Q: What is the starting design, and how does it sit on its target?

The target is a C-GCAxxG-C-C family protein from Fusobacterium sp., possibly a single domain of it: MNVKQEVQEVSVKKVIKDAEDLFGGFYCSEAVVSSIRSNFELDIPEEVIKMASGFPVGIGGAKCLCGAVSGGVLALGIFFGRSTPNDPKVKKLMELTKELHDWFKVANGKNSLCCRVLTREFDMIKAEHKEQCTLFTGLVAGKVAEIIIRELNLKNLDN

The starting binder is an 83-residue minibinder: SARREQKREGIRILIDFFAFRGRSDARRALRYVLNYGDDAETFAILRAAIDELEREARRRGDPDGRKALRFLADLRRRADAAD

Here is the predicted structure of the unmutated complex.
């Protein structure tokens, strides 16, 4: 582990709302990480959000690998990642990130994680692109929160 | 088939998200559902998802449930117009 995490109850709706509200001032990857950090009251410095800043628009504008998903992978890594070489706990993280990956392909209707495919019909600066990224930011933030809640046996306040 | 099951699952995720979790927007919800197709199967799956979520929203009996019911009614109207 060993991120300190003390809350026992989290609202998935609030995680989603916060991530969607942060999108705009933050890119999707940053918004997901920031929403998870605050809603789970993680004792980690705000500066970890910088680690997410390079993933937007398919990794610095390269248009492949959705920045929302990248942010979700980073957020799961905070809880389930390793910092010691050869520590086998990373196997669990890889299972969870694959779950997020596969779920997102189902949820987006385009069966892809590439911005190139997901935005094929939009101008990158158009309102439609922003609307889709807001949706994806919310979808990913919510799924990540649900995974964390499940794995740590926490309670979703919305239930 | 596996593709139909995946379509059913994806549509259910999207409509549940718009109804109960994210911002309510029936126009956008329909737009993203149509990523799965604009055929009779897709509309049938969508209507089944609406029916299921309407029952869930009624069971809540709270402001969130009432908001979800308004969204689902709007989504059904838009789906009927597009079908």
């Amino acid at each position: 582990m060993n991120v300190k995490q003390e809350v026992q109850e989290v609202s998935v709706k609030k995680v989603i709302k916060d991530a969607e509200d942060l999108f705009g001032g933050f890119y999707c990857s940053e918004a997901v990480v920031s929403s998870i950090r605050s809603n789970f009251e993680l004792d980690i410095p705000e500066e970890v959000i910088k680690m997410a800043s390079g993933f937007p628009v398919g990794i610095g504008g390269a248009k492949c690998l959705c920045g929302a998903v990248s942010g979700g992978v980073l957020a799961l890594g905070i809880f389930f990642g390793r910092s010691t070489p050869n520590d086998p706990k990373v196997k669990k993280l890889m299972e969870l990130t694959k779950e997020l990956h596969d779920w997102f392909k189902v949820a987006n209707g385009k069966n892809s994680l590439c911005c190139r495919v997901l935005t094929r019909e939009f101008d990158m600066i158009k309102a439609e692109h922003k609307e889709q990224c807001t949706l994806f930011t919310g979808l990913v933030a919510g799924k990540v929160a649900e995974i964390i809640i499940r794995e740590l046996n926490l309670k979703n306040l919305d239930n | 088939s596996a593709r139909r099951e995946q379509k059913r699952e994806g549509i259910r995720i999207l409509i549940d998200f718009f109804a109960f979790r994210g911002r309510s927007d029936a126009r956008r919800a329909l737009r993203y559902v149509l990523n799965y197709g604009d055929d009779a199967e897709t509309f049938a799956i969508l209507r089944a998802a609406i029916d299921e979520l309407e029952r869930e929203a009624r069971r809540r009996g709270d402001p969130d449930g009432r908001k979800a019911l308004r969204f689902l009614a709007d989504l059904r109207r838009r789906a009927d117009a597009a079908d």

A: Every structure here, and every gain, loss or lack of change, is computed rather than measured. The binder engages mainly through two helices. On helix 1, Ile13 rests on the target's Trp103 and Ala107, Phe17 on its Ile16, Leu135, Gly138 and Leu139, and Phe18 on Leu135. On helix 2, Tyr32 lies against the target's Gln132 and Leu135, while Asn35 and Tyr36 meet the loop around its Gly109. Several binder arginines form salt bridges with acidic target residues. This design is the initial baseline.

Q: What does Q6E do?

A: It is predicted to be very damaging. The binder's Gln6, on helix 1, leans on the target's Val106, whereas Glu6 turns to Asn111 and hydrogen-bonds with it. The binder's Phe18 also gains contact with the target's Leu139. These contacts do not explain the loss, though an added negative charge may suit this largely acidic site poorly.

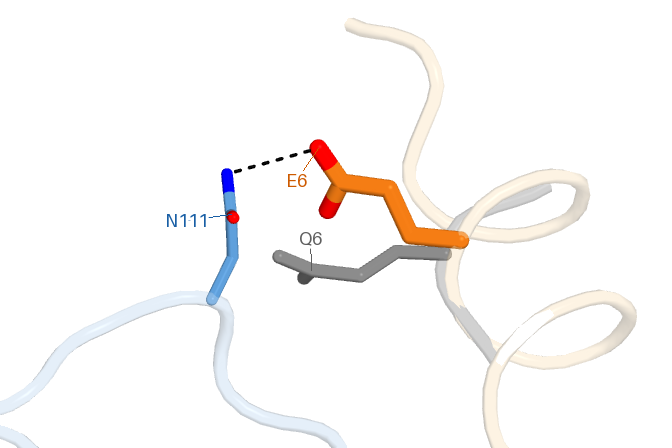
Q6E near the target's Asn111, with the old binder laid onto the new pose, the old side chain gray, the new one orange and target residues blue. These views use one predicted model apiece and draw its polar contacts as dashes; the text goes by what most predictions agree on, which may be fewer bonds.

Q: How does G10F+R21L+Y32R+N35R fare?

A: This candidate ranks far worse, and its placement on the target is uncertain. It gives up binder Arg21's salt bridge with the target's Glu146, Tyr32's ring against Gln132 and Leu135, and Asn35's hydrogen bond to the Asn108 backbone. It also puts a bulky ring where Gly10 grazed the target's Val106. Any of these could be responsible.

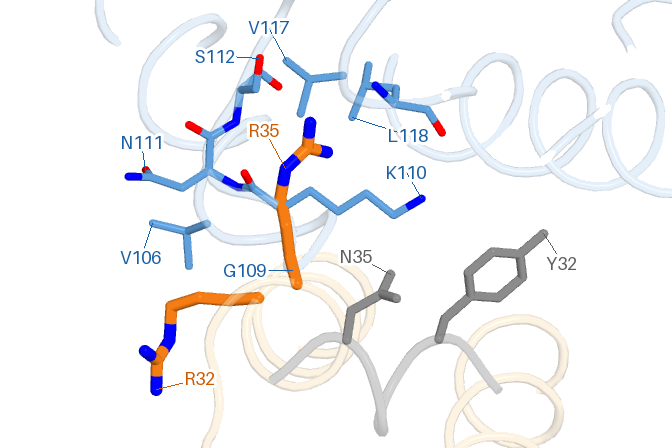
Y32R and N35R laid onto the earlier design's pose, near target residues including Gly109, Lys110 and Asn111.

Q: What about I13S?

A: It is predicted to bind worse. The binder's Ile13 covers the target's Trp103 and Ala107. Ser13 hydrogen-bonds to Trp103 instead, and the neighbouring Leu14 settles against Ala107. A small polar group probably cannot make up for the hydrophobic surface that isoleucine buries.

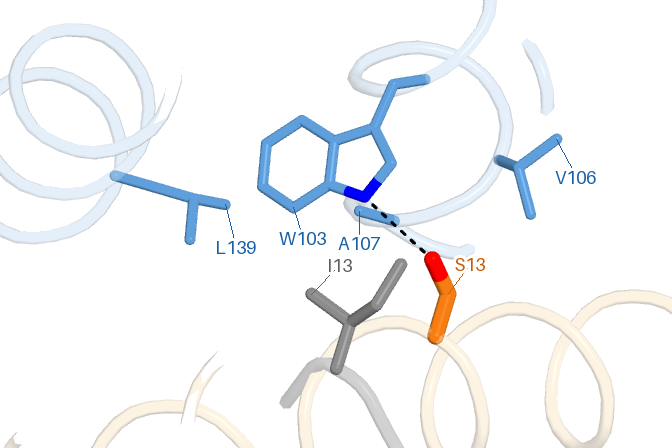
I13S beside the target's Trp103, Val106, Ala107 and Leu139.

Q: And F17L?

A: Binding is predicted to be severely impaired, and no reliable pose emerges. The binder's Phe17 spans the target's Ile16, Leu135, Gly138 and Leu139. Glycine has no side chain and so leaves room for a flat ring, which the branched leucine may fill poorly despite being hydrophobic.

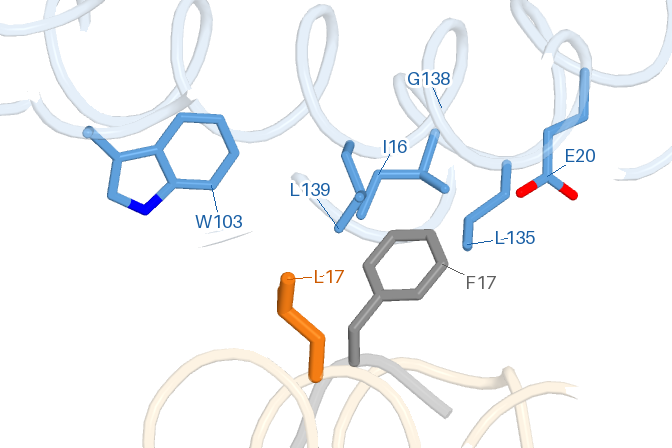
F17L among target residues including Ile16, Leu135, Gly138 and Leu139.

Q: What happens with F20K?

A: The candidate is inferior by the score. The binder's Phe20, on helix 1, only brushes the target's Lys13, while Lys20 forms a salt bridge with Glu146. Elsewhere, the binder's Gln6, Phe18 and Arg21 pick up the target's Asn111, Leu139 and Val12, respectively. The contacts leave the decline unexplained, but they show that an extra salt bridge need not help.

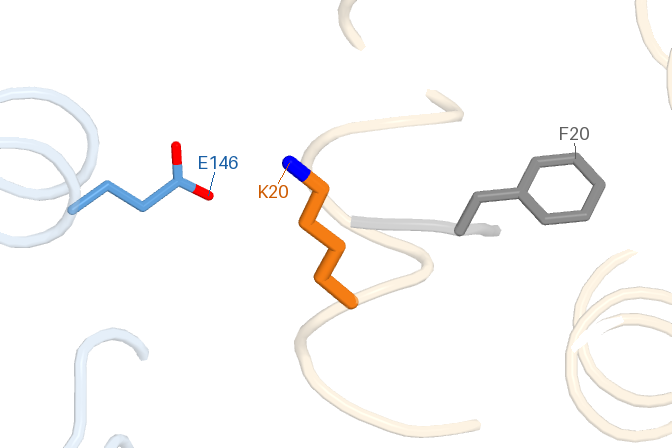
F20K with the target's Glu146, the old binder laid onto the new pose.

Q: How does Q6R compare?

A: It is predicted to be advantageous and becomes the baseline. The binder's Arg6 makes less contact with the target's Val106 than Gln6 did, so packing does not account for the gain. Since glutamate here ranks far worse, one reasonable inference is that positive charge is favored at this position, even without a direct partner.

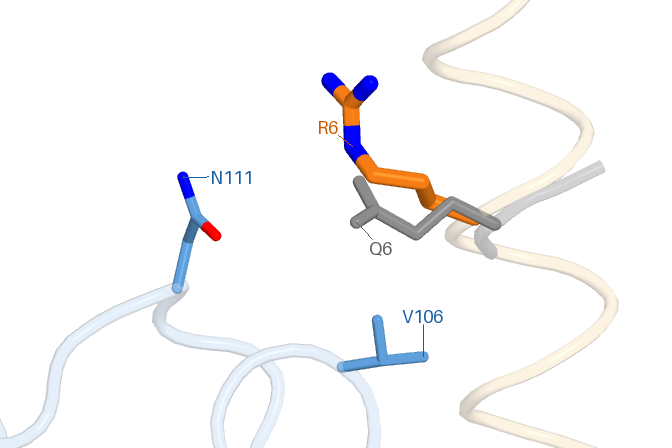
Q6R near the target's Val106 and Asn111.

Q: With Arg6 in place, what does F17H do?

A: It ranks far worse. The binder's His17 keeps no consistent contact with the target, where Phe17 covered the patch around Gly138. The binder shifts, and its Tyr32 loses a hydrogen bond to the target's Gln132 backbone. In this setting, the smaller, more polar ring appears unable to anchor helix 1.

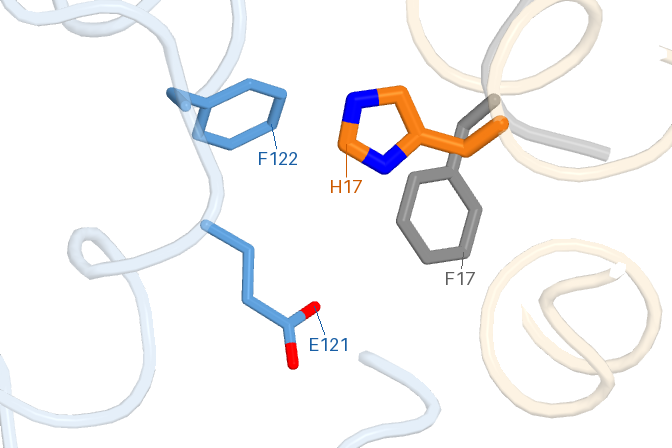
F17H with the target's Glu121 and Phe122, the old binder laid onto the new pose.

Q: What is the effect of L14V?

A: The candidate is predicted to bind much worse. The binder's Leu14 lightly touches the target's Ala107 and Leu139, and Val14 reaches only Ala107. So small a contact change hardly explains the drop. Valine is shorter and less favorable in helices, so it may unsettle helix 1.

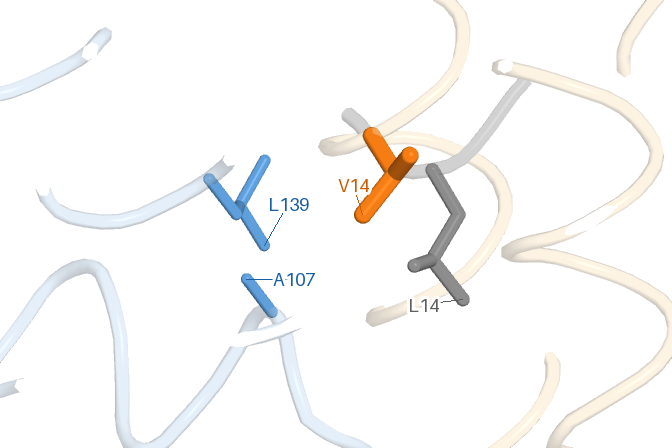
L14V beside the target's Ala107 and Leu139.

Q: And F17L, this time alongside Arg6?

A: It is again predicted to be very damaging, with no dependable pose. Arg6 does not compensate for removing the binder's ring from the target's Ile16, Leu135, Gly138 and Leu139, which supports the idea that shape matters here.

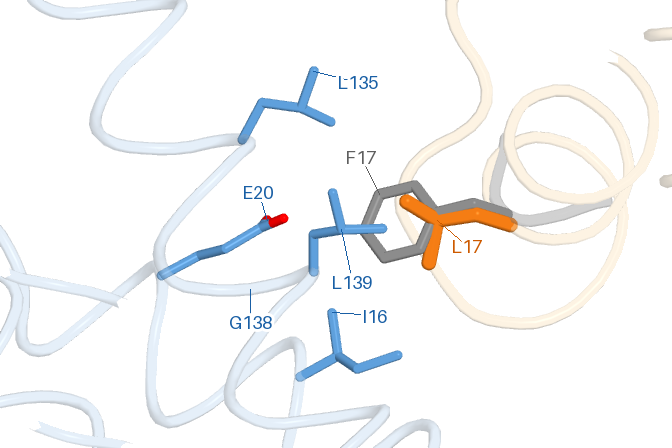
F17L with the target's Ile16, Glu20, Leu135, Gly138 and Leu139.

Q: What does Y32N do?

A: It is far inferior by the score, and the binder cannot be placed with confidence. The binder's Tyr32 both hydrogen-bonds to the target's Gln132 backbone and lies against Gln132 and Leu135. Asparagine can form hydrogen bonds too, but probably lacks the reach and broad face to do both jobs.

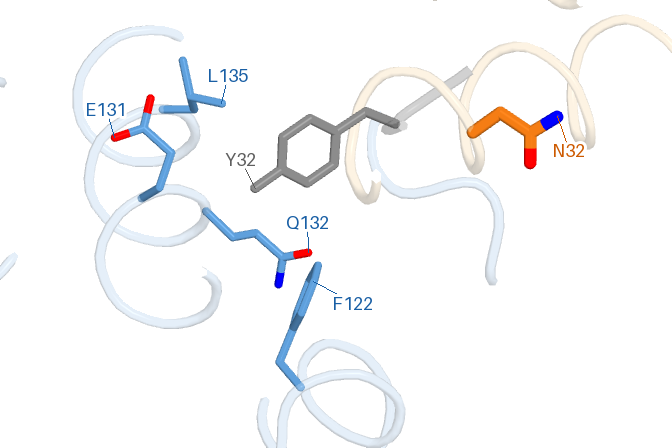
Y32N near the target's Phe122, Glu131, Gln132 and Leu135.

Q: How does E9R+F17H+F18W+Y36L fare?

A: It is predicted to improve binding, and all four substitutions join Arg6 in the baseline. The binder's Arg9 rests on the target's Val106, as Glu9 did, with the opposite charge. His17 lies on Leu135, Gly138 and Leu139, giving up Ile16 but hydrogen-bonding to the target's Glu20, which phenylalanine's ring cannot do. Trp18 keeps Phe18's contact with Leu135. Leu36 meets the target's Gly109 and Lys110, without Tyr36's hydrogen bonds to the backbone of Val106, Ala107 and Gly109.

Elsewhere, the binder's Arg6 gains the target's Asn111, and Leu14 settles on Ala107 and Leu135. Asn35 leaves Gly109, and Tyr32 hydrogen-bonds to the backbone of Asn108 instead of Gln132. No single substitution can be credited. F17H alone ranks far worse, so its effect seems to depend on the accompanying changes.

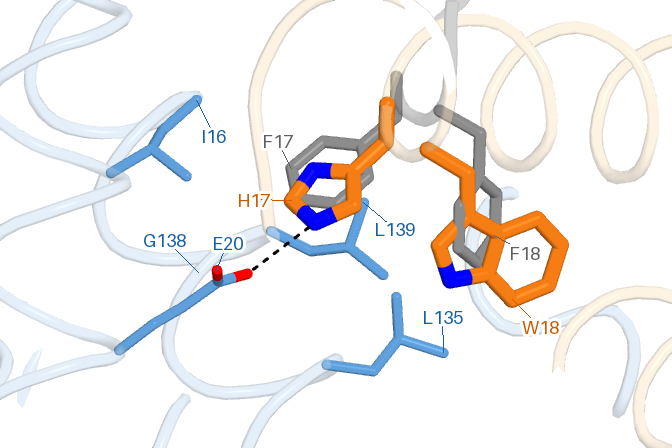
F17H and F18W with the target's Ile16, Glu20, Leu135, Gly138 and Leu139.

Q: From that baseline, what about H17P?

A: It is predicted to impair binding greatly and yields no trustworthy pose. Proline removes the binder ring that covers the target's Leu135, Gly138 and Leu139 and hydrogen-bonds to Glu20. Lacking a backbone NH, it may also kink helix 1.

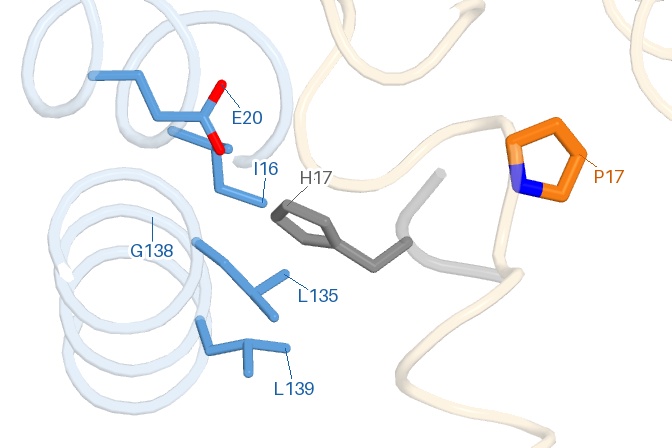
H17P laid onto the earlier design's pose, near the target's Glu20, Leu135, Gly138 and Leu139.

Q: What comes of R6Q+I13N+H17Q+R60Q?

A: The candidate ranks far worse, with its position unresolved. It removes binder Arg6 from the target's Val106 and Asn111, makes position 13 polar opposite Trp103 and Ala107, and takes the ring from position 17. Arg60, on helix 3, only skimmed the target's Asp158. The first three changes are plausible causes given earlier candidates, but cannot be separated here.

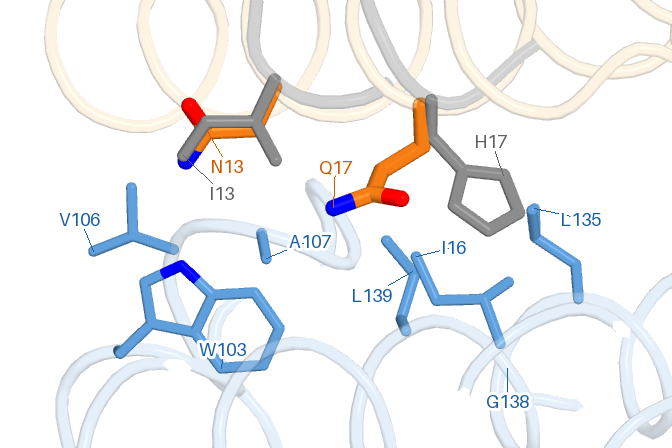
H17Q and I13N near target residues including Trp103, Ala107, Leu135 and Leu139.

Q: And R6L+H17V+Y32S+R60N?

A: Much worse binding is predicted, again without a settled pose. The binder loses the charges of Arg6 and Arg60, the His17 ring, and Tyr32, which in this baseline spreads across the target's Lys110, Phe122, Gln132, Leu135 and Phe136. Losing both rings is a likely cause, though neither change is isolated.

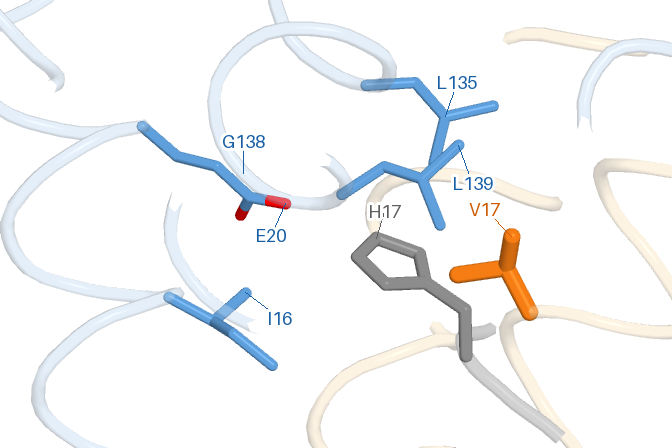
H17V with the target's Ile16, Glu20, Leu135, Gly138 and Leu139.

Q: What does L36F do?

A: It is predicted to be strongly damaging. The binder's Leu36 touches the target's Gly109 and Lys110, while Phe36 keeps only Gly109. The binder's Asn35 gains packing with both, and Arg23 a salt bridge with the target's Glu20. However, Arg6 loses Val106 and Asn111, and Leu14 loses Leu135. The ring may nudge helix 1 out of place, without offering the hydroxyl that could have helped tyrosine fit here earlier.

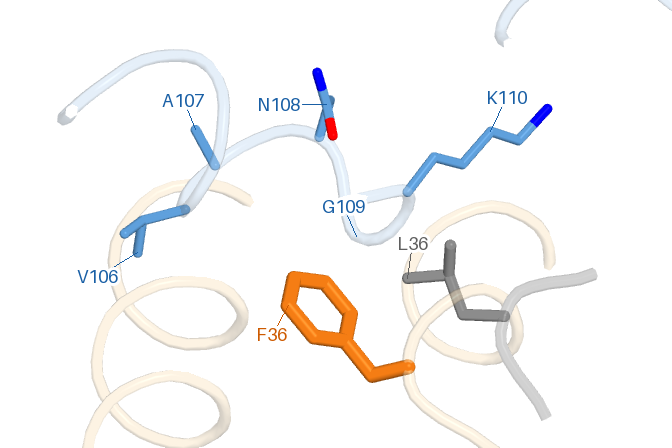
L36F beside the target's Val106, Ala107, Asn108, Gly109 and Lys110.

Q: Which design is best overall?

A: The one carrying Q6R+E9R+F17H+F18W+Y36L, which ranks far better than the start and has a confidently predicted interface.

Its sequence is: SARRERKRRGIRILIDHWAFRGRSDARRALRYVLNLGDDAETFAILRAAIDELEREARRRGDPDGRKALRFLADLRRRADAAD

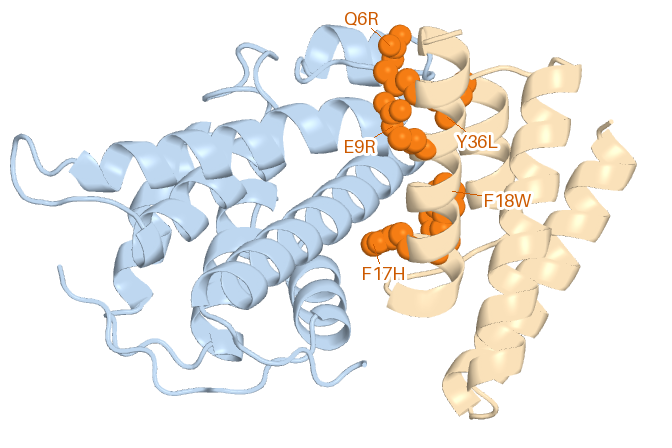
The whole final complex, with the target pale blue, the binder pale orange and side chains that differ from the start as orange spheres.

Q: What does this target want from a binder?

A: The predictions favor hydrophobic coverage from helix 1, with Ile13 on the target's Trp103 and Ala107, Leu14 on Ala107 and Leu135, and an aromatic residue at 18 on Leu135. Binder position 17 needs a flat ring over the target's Gly138, either phenylalanine or, with the accompanying substitutions, histidine. On helix 2, they favor the broad, hydrogen-bonding Tyr32, and leucine over phenylalanine at 36.

Around this core, they favor arginine at binder position 6. The best design also has Arg9, and keeps salt bridges from its Arg21, Arg23, Arg28 and Asp64 to the target's Glu146, Asp21, Glu131 and Lys13, respectively, though none is tested alone. The predictions argue against glutamate at 6, small polar residues at 13 or 32, valine at 14, leucine or proline at 17, and lysine at 20. A new hydrogen bond or salt bridge is not enough by itself to improve predicted binding.